The target is a Dabb family protein from Myxococcia: MIERVVLIKLKPEFATDEQRAAIAETTAATLPQAEGVRALRIGTPADARTRRDWDLCLQVVLDDVDAVERYRVDRVHRAYADEFLKPLMAKIHVFNFERFEAVAVS

Starting antibody Fv, numbered sequentially along each heavy (HC) and light (LC) chain: VH: QVQLVQSGAEVKKPGSSVKVSCKASGYGFEKYWWNWVRQAPGQGLEWMGEILLVIGFLYYNEKFKAKATITADKSTSTAYMELSSLRSEDTAVYYCARIYYNGNTLTGYWGQGTTVTVSS VL: DIQMTQSPSSLSASVGDRVTITCRASQDIGKKLNWYQQKPGKAPKLLIYYANNLQSGVPSRFSGSGSGTDFTFTISSLQPEDIATYFCQQFNSYPLTFGGGTKVEIK

A model of the two together, with the target as the first chain:
């Protein structure tokens, strides 16, 4: 399992609480339709230090590195990235990690 | 179950326009990819374009970009396609459809078709 | 544009026969291919999605296989109600394109 982590800084005119929430909702409605997406988590800044540097965090779960490539070029992902996200963002960082999962004991 | 109900058949004169509607049942109208497909008499299927409201995405087949205008209204769960400057070769059945994009989305729903006949 | 070439354009077979239809894409489309059935005067009906997944409510005699450029649709035992035209359709690249169709008739 691959965890794809995407950090997005929005252009200043879109970096508001309302716009971050709206973009998160649109992302949740769109990206699960892309090929290979097993799970999606979306975060907005929990504190001012995070908000200074980043506006959104996407965590996309995919099967393997081949699935990451199929997802990357997928028509739904391309439409989201190129037509929706790109006009709104100032900066994006993308990381693909091998997923290691631990179960918390409560 | 999702149902797509299209507007009725139209008989039009050359040079006029027509607006076909496709009303969807169910939730989340704005998060589905709505496609328009035409079928001329005795011919195969031609994809015309698609719309996804939630991201403001609209894409036309270049062949139909000057002919068709695709819109949608979230409040009525209705997709529209307007055909302008109608000619006899625009005579066809026009379908709205949800085309498959992944395994997690309900797909394969087509409207019943709207016959547009252009004659003098 | 990705051209989808279906073979044959028509066929005639007996009830119970195995029917095979092929579809070739002009470039690699992975598994992003659907199969539809269309009866005269009716809308297309999705049978197979993503090359080899059977749509809910579709009889198990229908199947699909392939990836890349070469795809196969099979009816394992042809039934009278299977008289129709069958289309493949790619959703890998814009514009979305359909195969020319295969008309299936009973002898």
């Amino acid at each position: 399992m691959i965890e794809r982590v995407v950090l997005i800084k929005l252009k200043p005119e879109f970096a508001t609480d309302e716009q971050r929430a709206a973009i998160a909702e649109t992302t949740a409605a769109t990206l699960p339709q892309a090929e290979g997406v097993r799970a999606l988590r979306i975060g907005t800044p929990a504190d001012a230090r995070t908000r200074r540097d980043w506006d959104l965090c996407l965590q996309v779960v995919l099967d393997d590195v081949d699935a990451v490539e199929r997802y990357r070029v997928d028509r739904v992902h391309r439409a989201y990235a190129d037509e929706f996200l790109k006009p709104l963002m100032a900066k994006i960082h993308v990381f693909n990690f091998e997923r290691f999962e631990a179960v918390a004991v409560s | 179950q999702v149902q797509l109900v299209q507007s009725g058949a139209e008989v039009k004169k050359p040079g006029s326009s027509v607006k076909v509607s496709c009303k969807a049942s169910g939730y989340g109208f704005e998060k589905y990819w709505w496609n328009w497909v035409r079928q001329a008499p005795g011919q195969g299927l031609e994809w015309m374009g698609e719309i996804l409201l939630v991201i403001g995405f609209l894409y036309y087949n270049e062949k139909f970009k000057a002919k068709a205008t695709i819109t949608a209204d979230k409040s009525t769960s209705t997709a529209y396609m307007e055909l302008s400057s109608l000619r006899s070769e625009d005579t066809a059945v026009y379908y709205c459809a949800r085309i498959y994009y992944n395994g997690n989305t309900l797909t394969g729903y087509w409207g019943q078709g709207t016959t547009v006949t252009v004659s003098s | 544009d990705i051209q989808m070439t279906q073979s044959p354009s028509s066929l005639s077979a007996s009830v119970g026969d195995r029917v095979t239809i092929t579809c070739r894409a002009s470039q690699d489309i992975g598994k992003k291919l659907n199969w539809y059935q269309q009866k005269p005067g009716k809308a297309p009906k999705l049978l197979i999605y993503y090359a080899n997944n059977l749509q809910s409510g579709v009889p198990s005699r229908f199947s699909g296989s392939g990836s890349g450029t070469d795809f196969t649709f099979t009816i394992s035992s042809l039934q009278p109600e299977d008289i129709a035209t069958y289309f493949c359709q790619q959703f890998n690249s814009y514009p979305l394109t359909f195969g020319g169709g295969t008309k299936v008739e009973i002898k």

Every structure and binding outcome here is computed, and none is measured.

## Variant 1

LC Tyr94, in CDR-L3, hydrogen-bonds to and packs against target Arg75. How does LC Tyr94Trp compare with the starting design in predicted binding?

Result: Behind it. No reliable pose emerges, perhaps because the larger indole fits poorly beside the arginine.

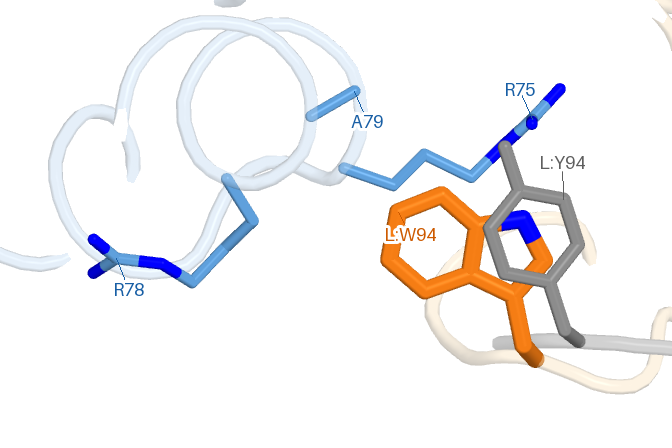
LC Tyr94Trp near target Arg75, Arg78 and Ala79, with the old side chain gray, the new one orange and target residues blue. Only one of the repeated predictions is pictured each time, with dashes for its possible hydrogen bonds; a bond that most other predictions lack is treated as absent in the text.

## Variant 2

HC Asn102, in CDR-H3, hydrogen-bonds to the backbone of target Pro32 and Gln33 and rests against Gln33. Would HC Asn102Ala make a poorer predicted binder?

Result: Yes, a poorer one, with uncertain placement. Alanine lacks the amide that probably steadies this version of the loop.

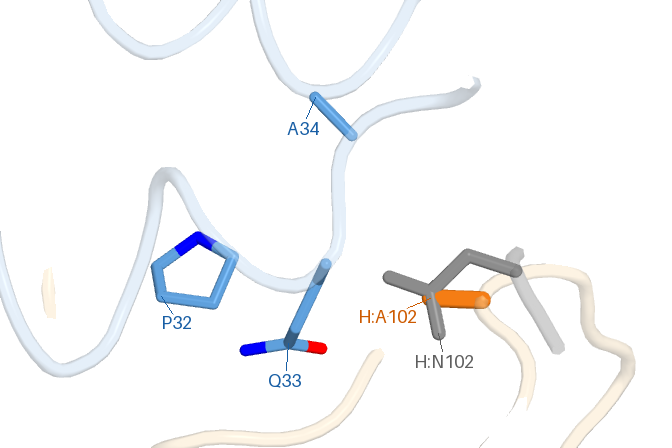
HC Asn102Ala with target Pro32, Gln33 and Ala34.

## Variant 3

HC Ile55, in CDR-H2, nestles among target Thr26, Thr30, Ala79, Tyr80 and Phe84. Is HC Ile55Phe expected to bind less well than the best design so far?

Result: Yes, much weaker binding is expected, and docking is unreliable. This largely hydrophobic helical patch seems to suit a branched side chain better than a broad ring.

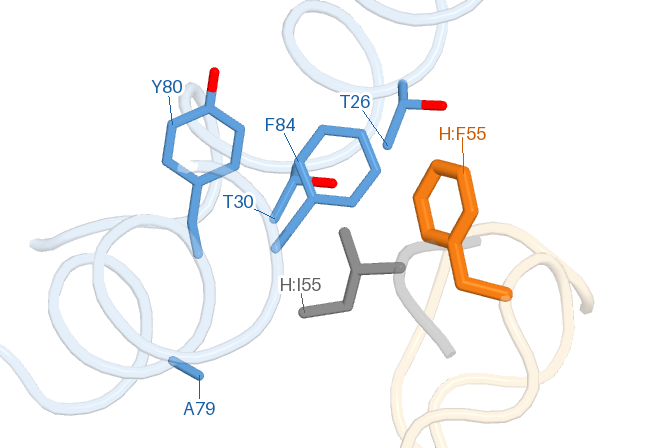
HC Ile55Phe overlaid on the earlier pose, with target Thr26, Thr30, Ala79, Tyr80 and Phe84.

## Variant 4

HC Trp33 hydrogen-bonds to target Gln33 and touches Val76. HC Val54 meets target Thr26, HC Phe57 lies against target Ala79 and Glu83, and HC Gly103 has no stable contact. How does HC Trp33Phe/Val54Ile/Phe57His/Gly103Tyr stack up in predicted binding?

Result: Ahead, so all four substitutions carry forward. HC Phe33 keeps the packing but loses the hydrogen bond, Ile54 keeps its contact, and Tyr103 finds no steady partner. HC His57 retains its packing and adds a hydrogen bond to target Glu83. That bond may help, but no substitution can be credited alone.

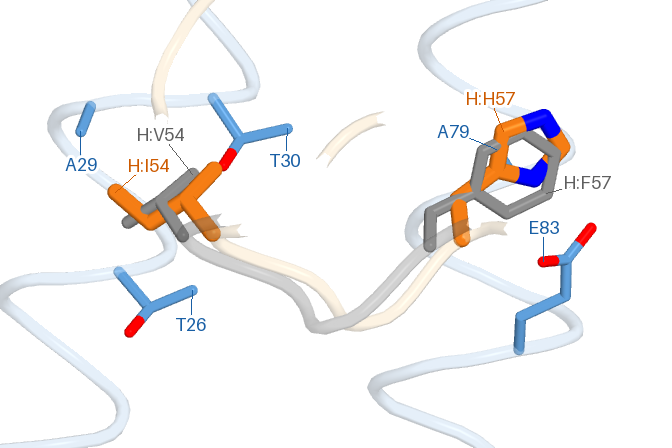
HC Val54Ile/Phe57His with target Thr26, Ala29, Thr30, Ala79 and Glu83.

## Variant 5

LC Leu96, in CDR-L3, now only grazes target Arg75. Suppose LC Leu96Asn were present: would predicted binding suffer?

Result: No, it is about as good as before, and leucine stays. The asparagine hydrogen-bonds to target Arg75, but shedding water from its amide may offset the gain.

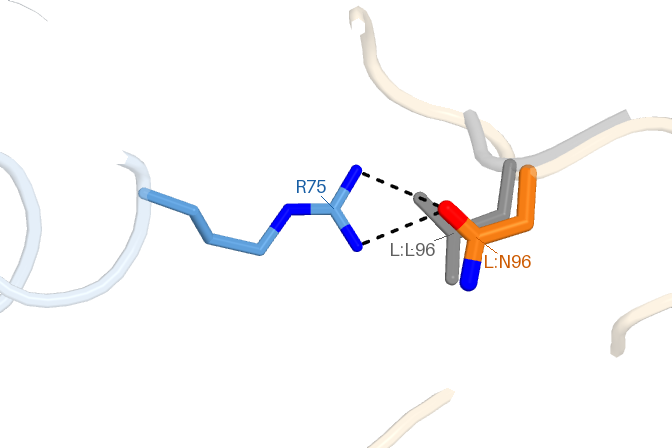
LC Leu96Asn beside target Arg75.

## Variant 6

HC Ile54 touches target Thr26, HC His57 engages target Ala79 and Glu83, and HC Asn102 bonds to target Gln33. LC Lys32 forms a salt bridge with target Glu35. Is weaker binding predicted for HC Ile54Ser/His57Gly/Asn102Ser with LC Lys32His?

Result: Yes, far weaker binding is predicted, with no dependable pose. Losing packing and a charge pair together could explain it, though the individual effects cannot be separated.

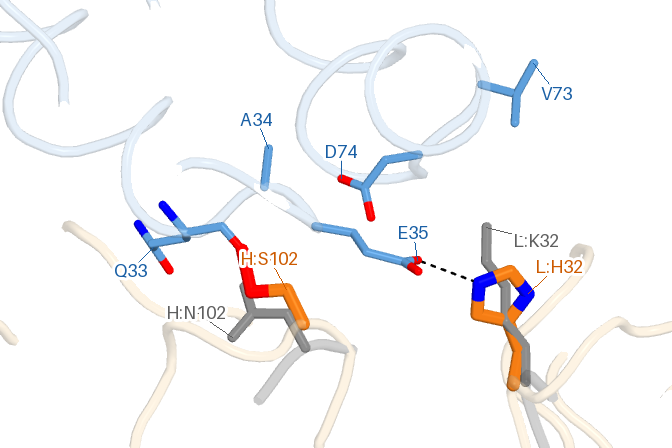
HC Asn102Ser and LC Lys32His with target Gln33, Ala34, Glu35, Val73 and Asp74.

## Variant 7

LC Tyr94 now packs against target Arg75 without a hydrogen bond. Where does LC Tyr94Phe stand against the best design so far in predicted binding?

Result: Behind it. The ring still meets target Arg75, while HC Asn102 loses its packing against target Gln33. The contacts do not clearly explain why removing the hydroxyl matters.

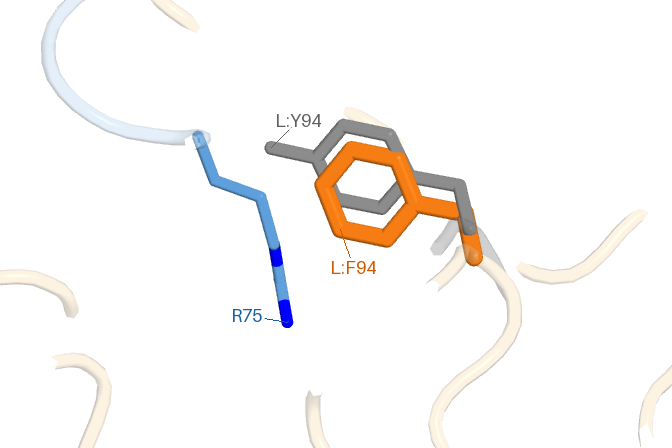
LC Tyr94Phe beside target Arg75.

## Variant 8

Suppose LC Tyr94Ser replaced that same ring against target Arg75. Would the predicted binder be poorer?

Result: No, about the same, and tyrosine stays. Serine only brushes the arginine, so the ring appears dispensable. Since tryptophan and phenylalanine both fare worse, this position may prefer a hydroxyl-bearing side chain.

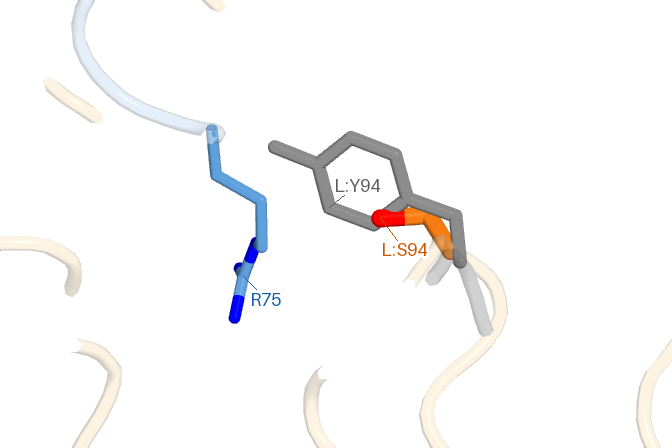
LC Tyr94Ser beside target Arg75.

## Variant 9

HC Ile55 sits against target Thr30, Ala79, Tyr80 and Phe84. Should HC Ile55Arg be expected to bind less well?

Result: Yes, far weaker binding is expected, with no settled pose. Burying a long, charged side chain here is probably costly. Together with phenylalanine, this suggests that both shape and hydrophobicity matter.

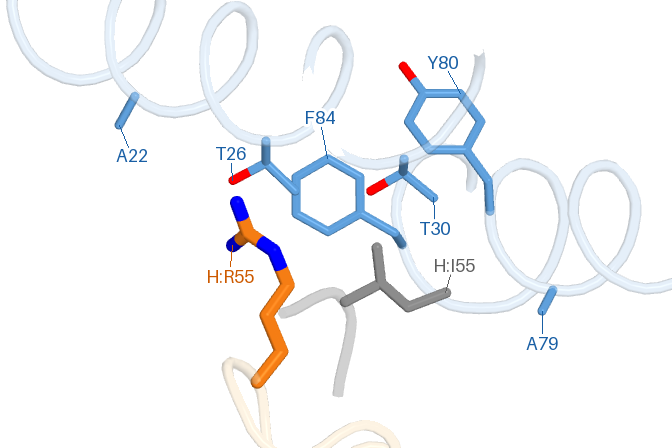
HC Ile55Arg overlaid on the earlier pose, with target Thr26, Thr30, Ala79, Tyr80 and Phe84.

## Variant 10

HC His57 packs against target Ala79 and Glu83 and hydrogen-bonds to the glutamate. How does HC His57Lys measure up in predicted binding?

Result: Far behind, and its placement is uncertain. Lysine could in principle pair with glutamate, but its flexible chain may be a poor replacement for a compact ring.

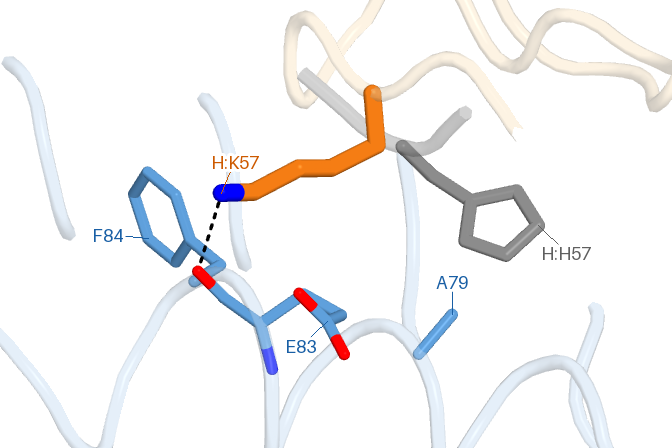
HC His57Lys with target Ala79, Glu83 and Phe84.

## Variant 11

LC Tyr50, in CDR-L2, hydrogen-bonds to and lies against target Glu35. With LC Tyr50Ile, would predicted binding be poorer?

Result: No, roughly unchanged, and tyrosine stays. Isoleucine makes no lasting contact, so the tyrosine seems to contribute little, perhaps because LC Lys32 already pairs with that glutamate.

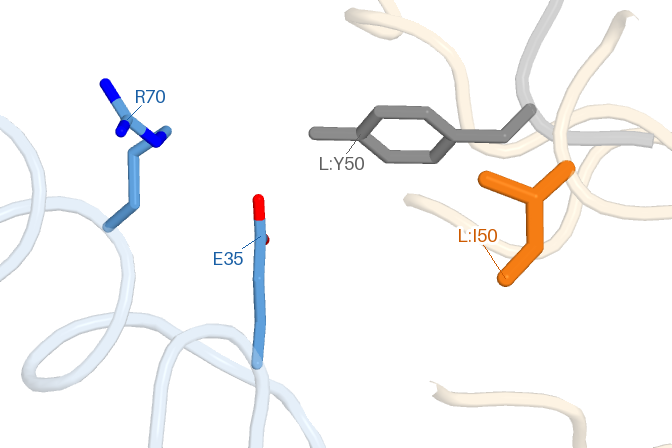
LC Tyr50Ile with target Glu35 and Arg70.

## Variant 12

HC Tyr100, in CDR-H3, has no stable contact with the target. Is HC Tyr100Ser predicted to bind less well than the best design so far?

Result: No, much better binding is predicted, and the substitution carries forward. Serine only skims target Gln33. However, HC Tyr103 now packs against target Arg38, while HC Asn102 gives up its contacts with target Gln33. Removing the bulky ring plausibly lets the loop resettle toward the target's strand.

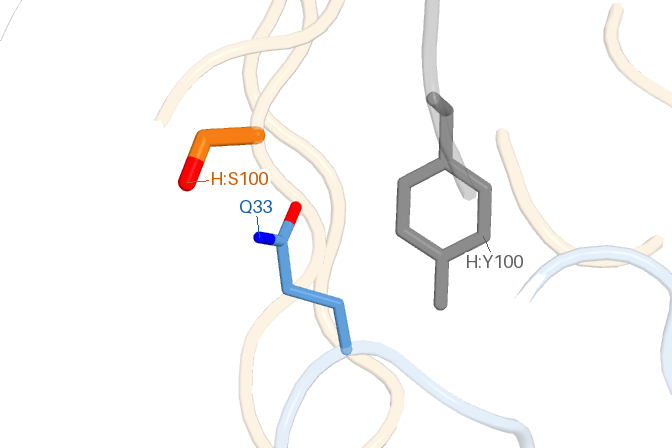
HC Tyr100Ser near target Gln33, with the earlier binder overlaid on the variant's pose.

## Variant 13

HC His57 still lies against target Ala79 and hydrogen-bonds to Glu83. How does HC His57Tyr compare with the best design so far in predicted binding?

Result: Far behind, with no trustworthy pose. The starting design accommodates phenylalanine here, so a ring is tolerated, but tyrosine's extra length may crowd the helix.

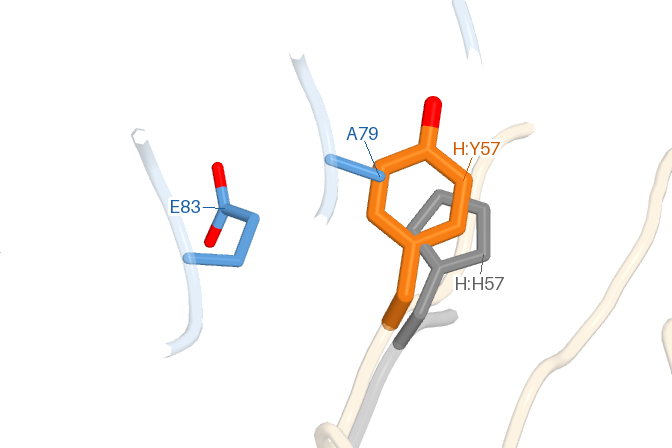
HC His57Tyr with target Ala79 and Glu83.

## Variant 14

HC Glu50, in CDR-H2, forms a salt bridge with target Arg75. Would HC Glu50Tyr yield a poorer predicted binder?

Result: Yes, a far poorer one that cannot be placed reliably. Tyrosine removes the arginine's charge partner and adds bulk, and both probably hurt.

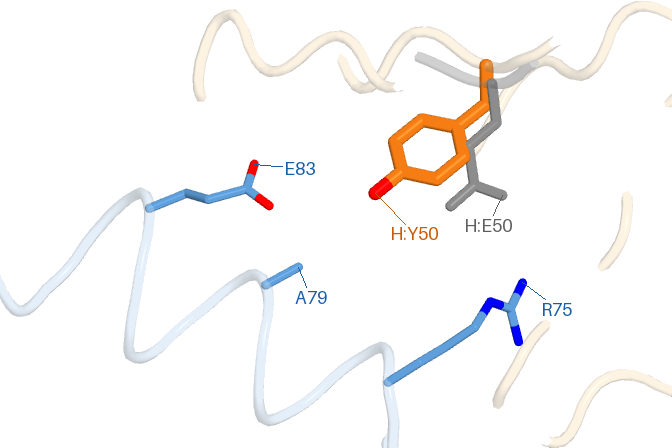
HC Glu50Tyr overlaid on the earlier pose, with target Arg75, Ala79 and Glu83.

## Variant 15

HC Thr105, in CDR-H3, makes no consistent target contact. Is HC Thr105Glu expected to bind less well than the best design so far?

Result: No, better binding is expected, and the substitution is kept. Glutamate makes no steady contact either, but HC Tyr103 gains packing against target Ala39. The benefit may come indirectly through loop shape.

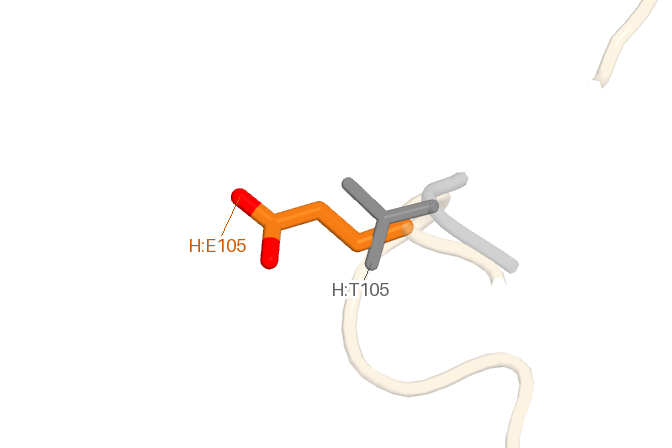
HC Thr105Glu, with no target residue close enough to be drawn.

## What the predictions favor

The best design overall carries HC Trp33Phe/Val54Ile/Phe57His/Tyr100Ser/Gly103Tyr/Thr105Glu and is predicted to bind far better than the start, with a confidently modelled interface.

Final sequence: VH: QVQLVQSGAEVKKPGSSVKVSCKASGYGFEKYFWNWVRQAPGQGLEWMGEILLIIGHLYYNEKFKAKATITADKSTSTAYMELSSLRSEDTAVYYCARISYNYNELTGYWGQGTTVTVSS VL: DIQMTQSPSSLSASVGDRVTITCRASQDIGKKLNWYQQKPGKAPKLLIYYANNLQSGVPSRFSGSGSGTDFTFTISSLQPEDIATYFCQQFNSYPLTFGGGTKVEIK

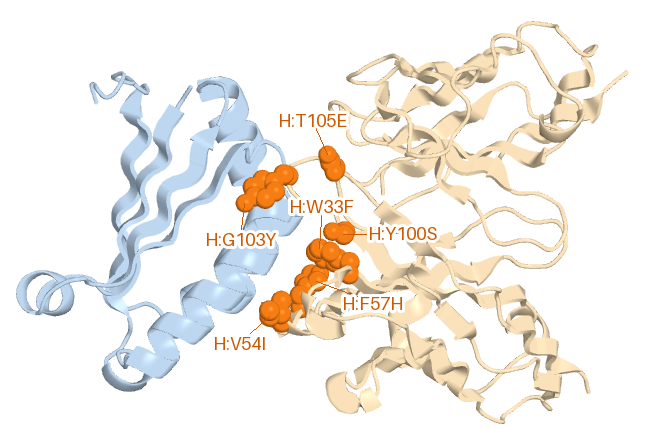
The final complex, with the target pale blue, the binder pale orange and side chains that differ from the start as orange spheres.

On the target's helices, the predictions favor branched, hydrophobic HC Ile55 against Thr30, Ala79, Tyr80 and Phe84. Beside it, they favor a compact ring such as HC His57, which can hydrogen-bond to target Glu83. Target Arg75 appears to need acidic HC Glu50, and it also receives hydrogen bonds from HC Tyr101 and the LC Phe91 backbone. LC Lys32 complements target Glu35 and Asp74, though it is never tested alone.

In CDR-H3, the predictions favor small Ser100 and acidic Glu105, apparently for indirect reasons. With them, HC Tyr103 lies across target Pro32, Val37, Arg38 and Ala39, and HC Asn104 hydrogen-bonds to the backbone of target Gly36 and Val37.

LC positions 50 and 96 tolerate the substitutions tried, and LC 94 accepts serine. The predictions argue against phenylalanine or arginine at HC 55, lysine or tyrosine at HC 57, tyrosine at HC 50, and tryptophan or phenylalanine at LC 94. Alanine at HC 102 is also disfavored, at least in the starting loop.